The starting design is an antibody Fv that sits across loops of the thiamine biosynthesis protein ThiS from Mogibacterium, with its light chain along the target's C-terminal tail.

Starting design: VH: EVQLVESGGGLVQPGGSLRLSCAASGFTFSDNLMHWVRQAPGKGLEWIGEIYPKLLTINVHEKFKDRFTISVDKAKNSAYLQMNSLRAEDTAVYYCTRTEVTDDPYLAIDVWGQGTLVTVSS VL: DIQLTQSPSSLSASVGDRVTITCRASESVSKHGRNFLQWYQQKPGKAPKLLIYAADKLESGVPSRFSGSGSGTDFTLTISSLQPEDFATYYCQQDLLPPTFGQGTKLEIK

Target: MIRVNGREHEYIKDMTIEELIVALEYNPVRIAVEYMGRILPRSEYGRVVIADGDCIEIVCFMGGG

Backbone model:
Amino acid sequence: MIRVNGREHEYIKDMTIEELIVALEYNPVRIAVEYMGRILPRSEYGRVVIADGDCIEIVCFMGGG
Amino acid sequence: EVQLVESGGGLVQPGGSLRLSCAASGFTFSDNLMHWVRQAPGKGLEWIGEIYPKLLTINVHEKFKDRFTISVDKAKNSAYLQMNSLRAEDTAVYYCTRTEVTDDPYLAIDVWGQGTLVTVSS
Amino acid sequence: DIQLTQSPSSLSASVGDRVTITCRASESVSKHGRNFLQWYQQKPGKAPKLLIYAADKLESGVPSRFSGSGSGTDFTLTISSLQPEDFATYYCQQDLLPPTFGQGTKLEIK
């Protein structure tokens, strides 16, 4: 299992951060990703492979919240 | 060298439809966020919507979702705005614009086309 | 939608003057220590041109007499010594979803 925004999600072997963003239906240009406590640059989304047990925080840049 | 050229504006009757085109050159089209912004004569700027060609992700302002559709043709480096059920208040200069997508989260509009005029009148 | 209100709506000034334009947002446009606020210049018959992004960052090719400041809901564009080519309409813009623009500030020659 992995954690995304404090909730458990299925671990999928060889899934990248970019693939997770798409699978969860986020807009990659309107979010920030904190991967294991570090702000992940957009240029790294397609290169970072998620490990089992990883913690991911996704923040959307929207008005009102 | 970076250019956005709008076309397809003109005079149209209320209730009509019009498709605007935006030809892009001088940059990697798929890696940039494209916006449509309009300005009624003598008025301020109004954001219509955006498309990210790399992943085909679209946001259209709720005001326009029922009548306006944004699309791209990556092979032609072009973005489109389909406008349906046009009204007099849609009369404006329509700008094709872009935001360079970088590691920073800011989505400032750094390139604007010259605009194309749409007039909706009987 | 976040409403942006600019002050003043118009002003007259002379070449060499220091000019200040403000932009107030109806709610914070600061998220995670970042300010999602831009300034644009528009001359009659032309498309807008980006001056300042992220509240205080000068766009490439923009003269250093332009500067921006502010955070949260209150932002300021400053022209330290007004030049003849600076007579234009200025817009603030926030780029949270959905993006919105201020109503504009028209800067005229006195």

Binder residues carry H: (heavy) or L: (light) and are numbered sequentially along each chain; target residues have no prefix. The heavy chain covers Pro28, Val29 and Pro41 to Ser43, and H:Glu50 forms a salt bridge with Arg30. Both chains meet Phe61. Every structure and outcome here is computed, and none comes from measurement. Each step makes swaps in the parent sequence, the best design so far.

H:Thr57 touches Pro28, H:Val101 touches Val29, H:Pro105 touches Phe61, and L:Glu27 hydrogen-bonds to the Gly64 backbone. How does H:Thr57Tyr/H:Val101Asp/H:Pro105Ile/L:Glu27Asn stack up against the starting design on predicted binding?

Behind it. The pose shifts, L:Asn27 makes no steady contact, and H:Asp101 bonds to Arg42 and Ser43 while H:Thr102 and H:Asp103 lose bonds to Arg42. The new aspartate may compete with its neighbors.

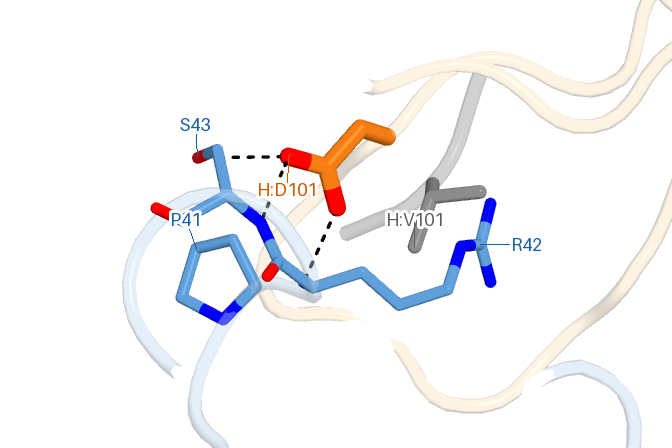
H:Val101Asp is shown in the new pose near Pro41, Arg42 and Ser43, with the old side chain gray, the new orange and target residues blue. Here and below, any dashes link polar atoms that lie close in one sampled model; only those that persist from model to model count as bonds in the text.

H:Tyr52 rests on Pro28 and Val29, H:Leu55 on Val22 and Pro28, and H:Leu107 on Arg30, while L:Glu27 bonds to Gly64. After H:Tyr52Glu/H:Leu55Phe/H:Leu107Gln/L:Glu27Thr, does the binder bind more or less avidly?

Less avidly, by prediction. No reliable pose emerges, so contacts cannot explain why.

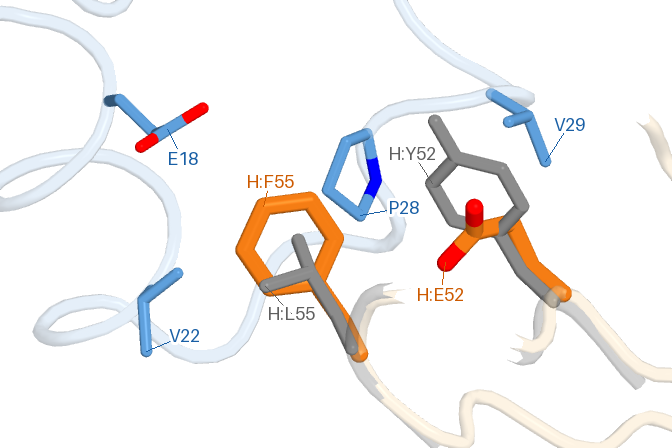
H:Leu55Phe and H:Tyr52Glu appear with Glu18, Val22, Pro28 and Val29.

Suppose H:Thr57Gln/H:Leu107Trp/H:Ala108Pro/L:Phe36Met is introduced. The threonine meets Pro28, the leucine Arg30 and the phenylalanine Phe61, while the alanine has no steady partner. What happens to binding?

It is predicted to improve, and this becomes the parent sequence. H:Trp107 spans Val29, Arg30 and Phe61, while the other three positions gain no partners. The broad indole plausibly helps, though no swap is isolated.

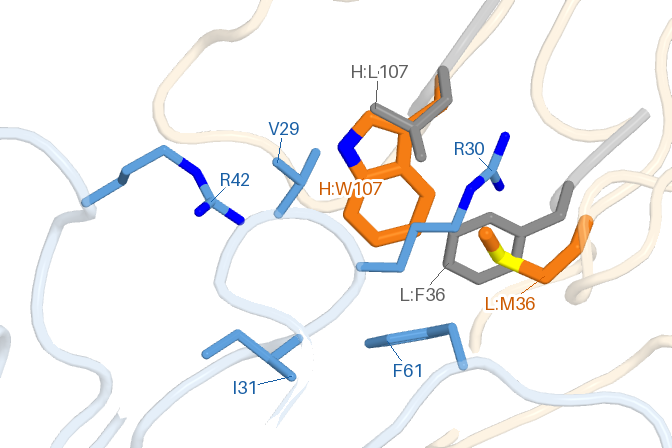
H:Leu107Trp and L:Phe36Met appear with Val29, Arg30 and Phe61.

L:Glu27 lies against Gly64 and bonds to its backbone. How does L:Glu27Lys compare with the parent sequence on computed binding?

Roughly level, so the parent sequence stays. Lysine only grazes Gly63 to Gly65, suggesting that the bond to this tail is worth little.

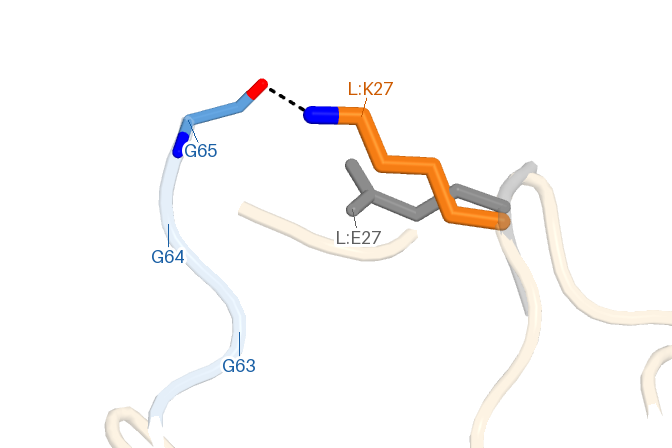
L:Glu27Lys is shown beside Gly63, Gly64 and Gly65.

H:His35 and L:Pro99 skim Arg30, H:Tyr52 touches Val29, and H:Val101 touches Arg42. After H:His35Tyr/H:Tyr52Leu/H:Val101Tyr/L:Pro99Gln, is binding tighter or looser?

Far looser, as modelled. H:Tyr101 bonds to the Arg42 and Ser43 backbone, but Arg30 loses its salt bridge with L:Asp95 and its packing against H:Glu50. Disturbing Arg30's surroundings may outweigh the added bonds.

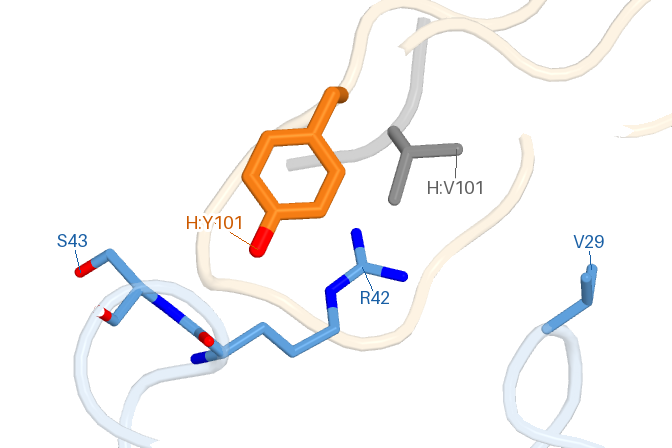
H:Val101Tyr appears with Val29, Arg42 and Ser43.

Suppose L:Met36His replaces the methionine lying against Phe61. What becomes of binding?

It is expected to weaken. Histidine still meets Phe61, but L:Lys31 loses a bond to the Cys60 backbone. A polar ring probably suits this greasy spot less well than pliable methionine.

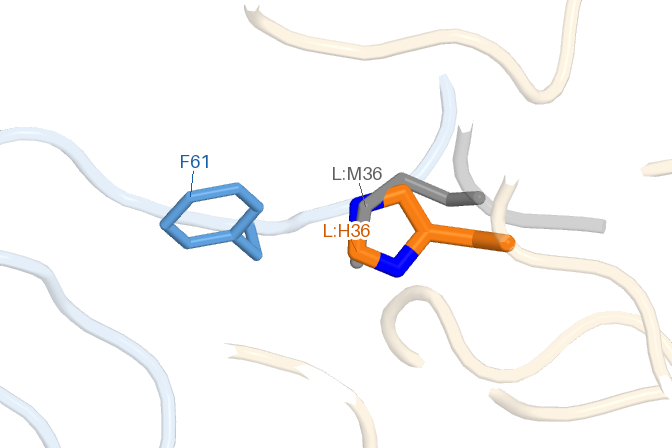
L:Met36His is shown beside Phe61.

H:Leu33 touches Val29, H:Asp103 bonds to Arg42 and Ser43, and L:Met36 touches Phe61. L:Leu97 contacts Arg30 and Met62 and pairs its backbone with the tail. Where does H:Leu33Tyr/H:Asp103Met/L:Met36Ile/L:Leu97Trp stand on predicted binding?

Far behind the parent sequence, with no trustworthy pose to inspect. Methionine cannot reproduce aspartate's hydrogen bonds, which is one possible cause.

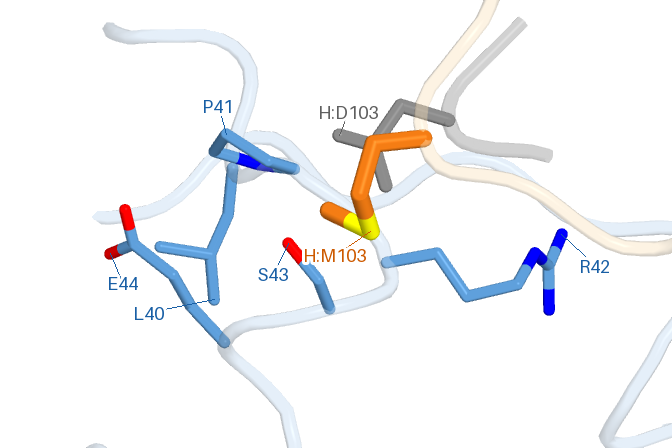
H:Asp103Met is overlaid on the parent sequence's pose near Pro41, Arg42 and Ser43.

H:Tyr52 meets Val29, H:Asn59 bonds to Asn27, H:Asp103 bonds to Arg42 and Ser43, and L:Pro99 brushes Arg30. After H:Tyr52Val/H:Asn59Arg/H:Asp103Glu/L:Pro99Thr, does the binder hold on more or less avidly?

Much less avidly, the prediction suggests. H:Glu103 keeps the aspartate's bonds, but H:Arg59 trades Asn27 for Met62, and Arg30 loses contacts with H:Glu50 and L:Asp95. The damage may therefore lie around Asn27 to Arg30.

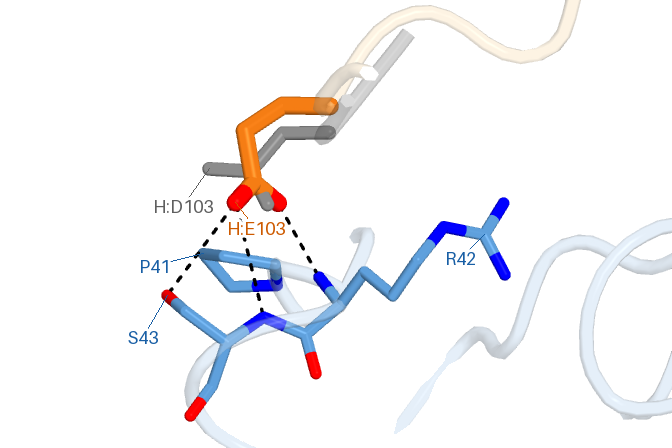
H:Asp103Glu appears with Pro41, Arg42 and Ser43.

Suppose L:Arg34Phe is made where the arginine leans on Phe61. How does binding respond?

It is computed to strengthen, and the swap is carried forward. Phenylalanine keeps that contact, while L:Lys31 gains packing against Cys60. An aromatic ring is probably a better neighbor for Phe61 than a charged group.

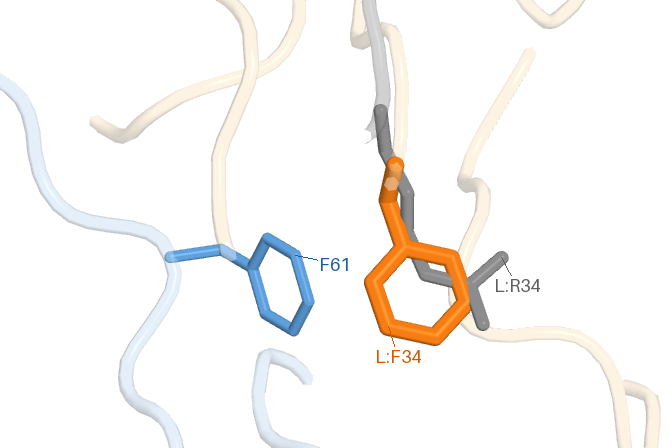
L:Arg34Phe is shown beside Phe61.

L:Pro99 scarcely reaches Arg30. How does L:Pro99Ile measure up on modelled binding?

About even, and it is not kept. Isoleucine also only brushes Arg30, and extra packing elsewhere brings no evident benefit.

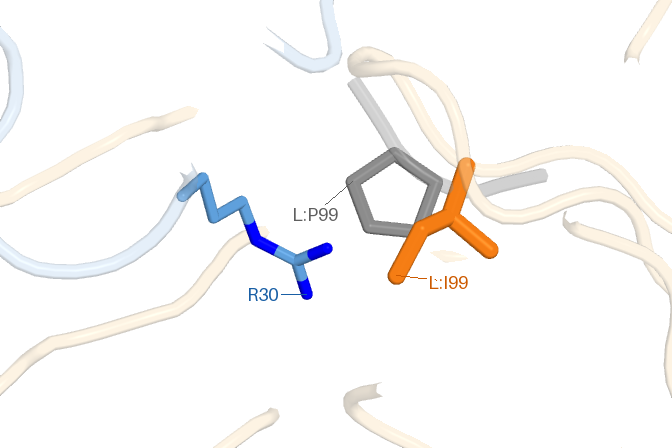
L:Pro99Ile is shown beside Arg30.

H:Trp107 spans Val29, Arg30 and Phe61, L:His32 touches Val59, L:Phe34 touches Phe61, and L:Leu97 holds Arg30 and the tail. After H:Trp107Phe/L:His32Asn/L:Phe34Lys/L:Leu97Thr, is binding stronger or weaker?

Much weaker, by prediction. The first three keep their partners, but L:Thr97 merely grazes Met62 and loses the backbone bonds to Phe61 and Gly63. Leucine's packing may hold that pairing in place, though the other swaps could share the blame.

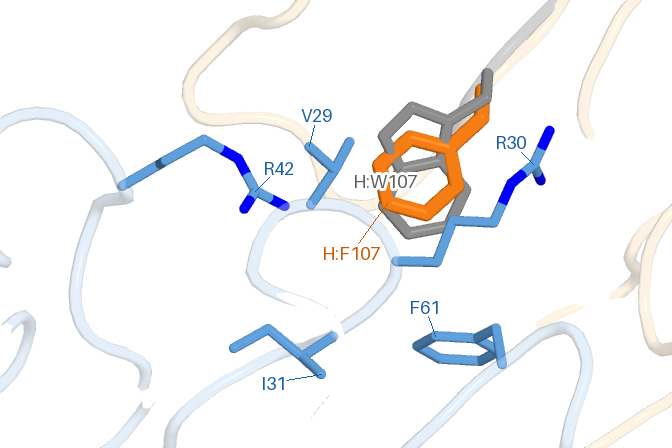
H:Trp107Phe appears with Val29, Arg30 and Phe61.

Suppose L:Met36Trp is introduced at the methionine touching Phe61. What happens to binding?

It is predicted to fall sharply. Without a dependable pose the cause is uncertain, but tryptophan may be too large for a site that has housed phenylalanine and methionine.

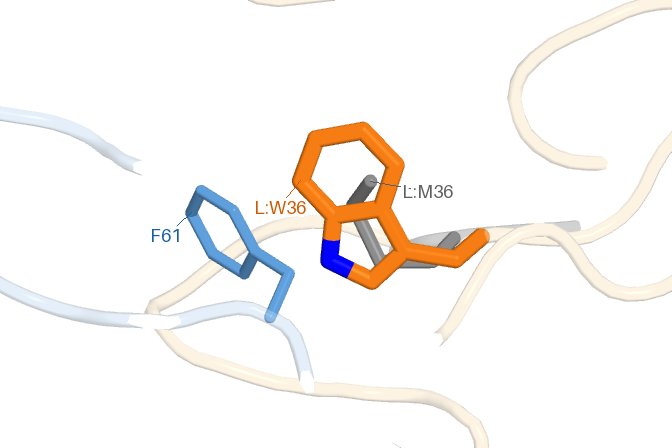
L:Met36Trp is shown with Phe61.

H:Thr99 has no steady partner, H:Val101 meets Arg42, L:His32 meets Val59, and L:Pro99 skims Arg30. How does H:Thr99Gly/H:Val101Leu/L:His32Ile/L:Pro99Ile stack up on computed binding?

Ahead, making it the new parent sequence. H:Leu101 reaches both Val29 and Arg42, L:Ile32 sits on Val59, and the hydrogen bonds to Arg42 rearrange. Better nonpolar packing is a plausible reason, though the credit belongs to the group.

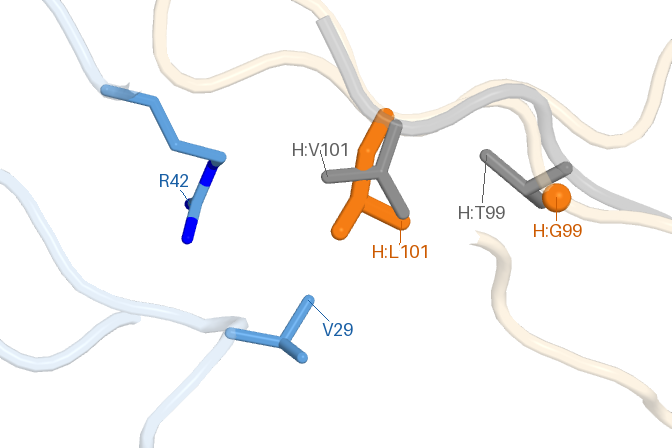
H:Val101Leu and H:Thr99Gly appear with Val29 and Arg42.

H:Leu33 touches Val29, H:His35 grazes Arg30, H:Leu101 bridges Val29 and Arg42, and H:Trp107 covers Val29, Arg30 and Phe61. After H:Leu33Ile/H:His35Ser/H:Leu101Val/H:Trp107Tyr, does the binder bind more or less avidly?

Less avidly, as modelled. H:Tyr107 bonds to Arg42 and the Val29 backbone but leaves Phe61, and H:Val101 falls short of Arg42. The new bonds apparently do not repay the lost packing.

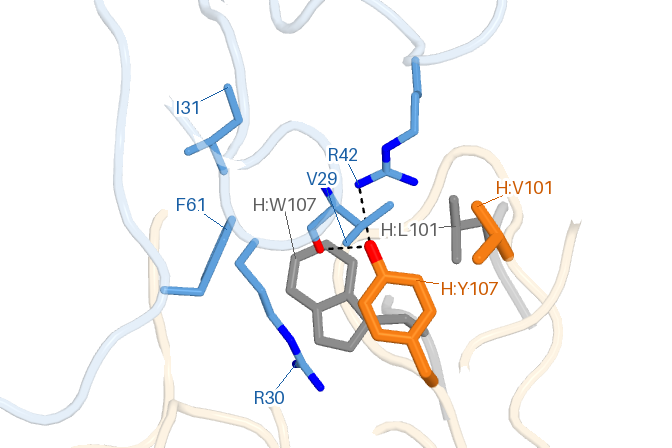
H:Trp107Tyr and H:Leu101Val appear with Val29, Arg30, Arg42 and Phe61.

Suppose H:Leu101Val/H:Trp107Phe/L:Lys31Glu/L:Ile32Asp is introduced. The heavy pair covers Val29, Arg30, Arg42 and Phe61, L:Lys31 bonds to the Cys60 and Met62 backbone, and L:Ile32 touches Val59. What becomes of binding?

It is expected to weaken. The heavy pair keeps its partners, but L:Glu31 loses the backbone bonds and L:Asp32 lies near the target's Glu34. A missing hydrogen-bond donor and charge repulsion are likely contributors.

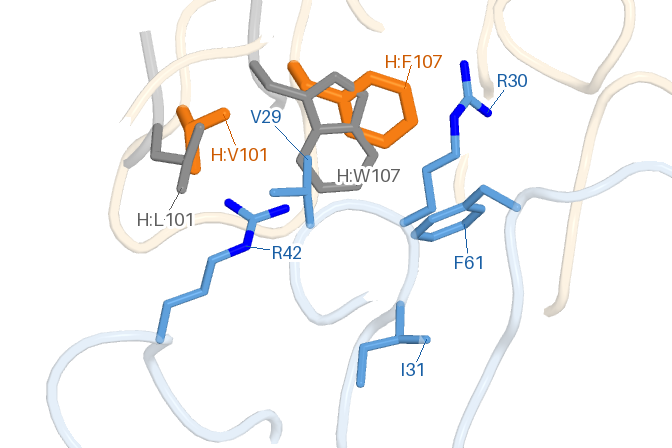
H:Trp107Phe and H:Leu101Val appear with Val29, Arg30, Arg42 and Phe61.

The best design overall combines H:Thr57Gln/H:Leu107Trp/H:Ala108Pro/L:Phe36Met, L:Arg34Phe and H:Thr99Gly/H:Val101Leu/L:His32Ile/L:Pro99Ile. It is predicted to bind far better than the start, with a confidently modelled interface.

Its sequence: VH: EVQLVESGGGLVQPGGSLRLSCAASGFTFSDNLMHWVRQAPGKGLEWIGEIYPKLLQINVHEKFKDRFTISVDKAKNSAYLQMNSLRAEDTAVYYCTRGELTDDPYWPIDVWGQGTLVTVSS VL: DIQLTQSPSSLSASVGDRVTITCRASESVSKIGFNMLQWYQQKPGKAPKLLIYAADKLESGVPSRFSGSGSGTDFTLTISSLQPEDFATYYCQQDLLPITFGQGTKLEIK

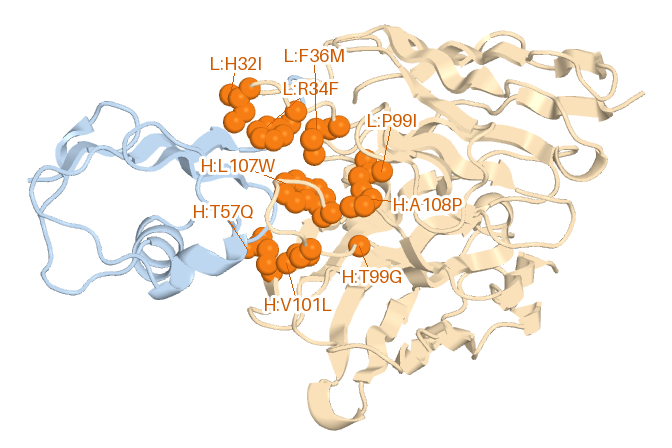
The whole complex shows the target in pale blue, the binder in pale orange and side chains changed from the start as orange spheres.

The predictions favor nonpolar cover over Val29, Val59 and Phe61. Single swaps support L:Phe34 over arginine and L:Met36 over histidine or tryptophan, while H:Trp107, H:Leu101 and L:Ile32 have support only in combination. The favored designs also keep H:Glu50 and L:Asp95 as acidic partners for Arg30, H:Asp103 bonded to Arg42 and Ser43, and L:Lys31 and L:Leu97 holding the tail's backbone.

Lysine in place of L:Glu27 and isoleucine in place of L:Pro99 look neutral alone. The predictions argue against polar or oversized replacements for L:Met36 and, more tentatively, against acids in place of L:Lys31 and L:Ile32, disturbance around Arg30, and extra hydrogen bonds bought at the cost of packing.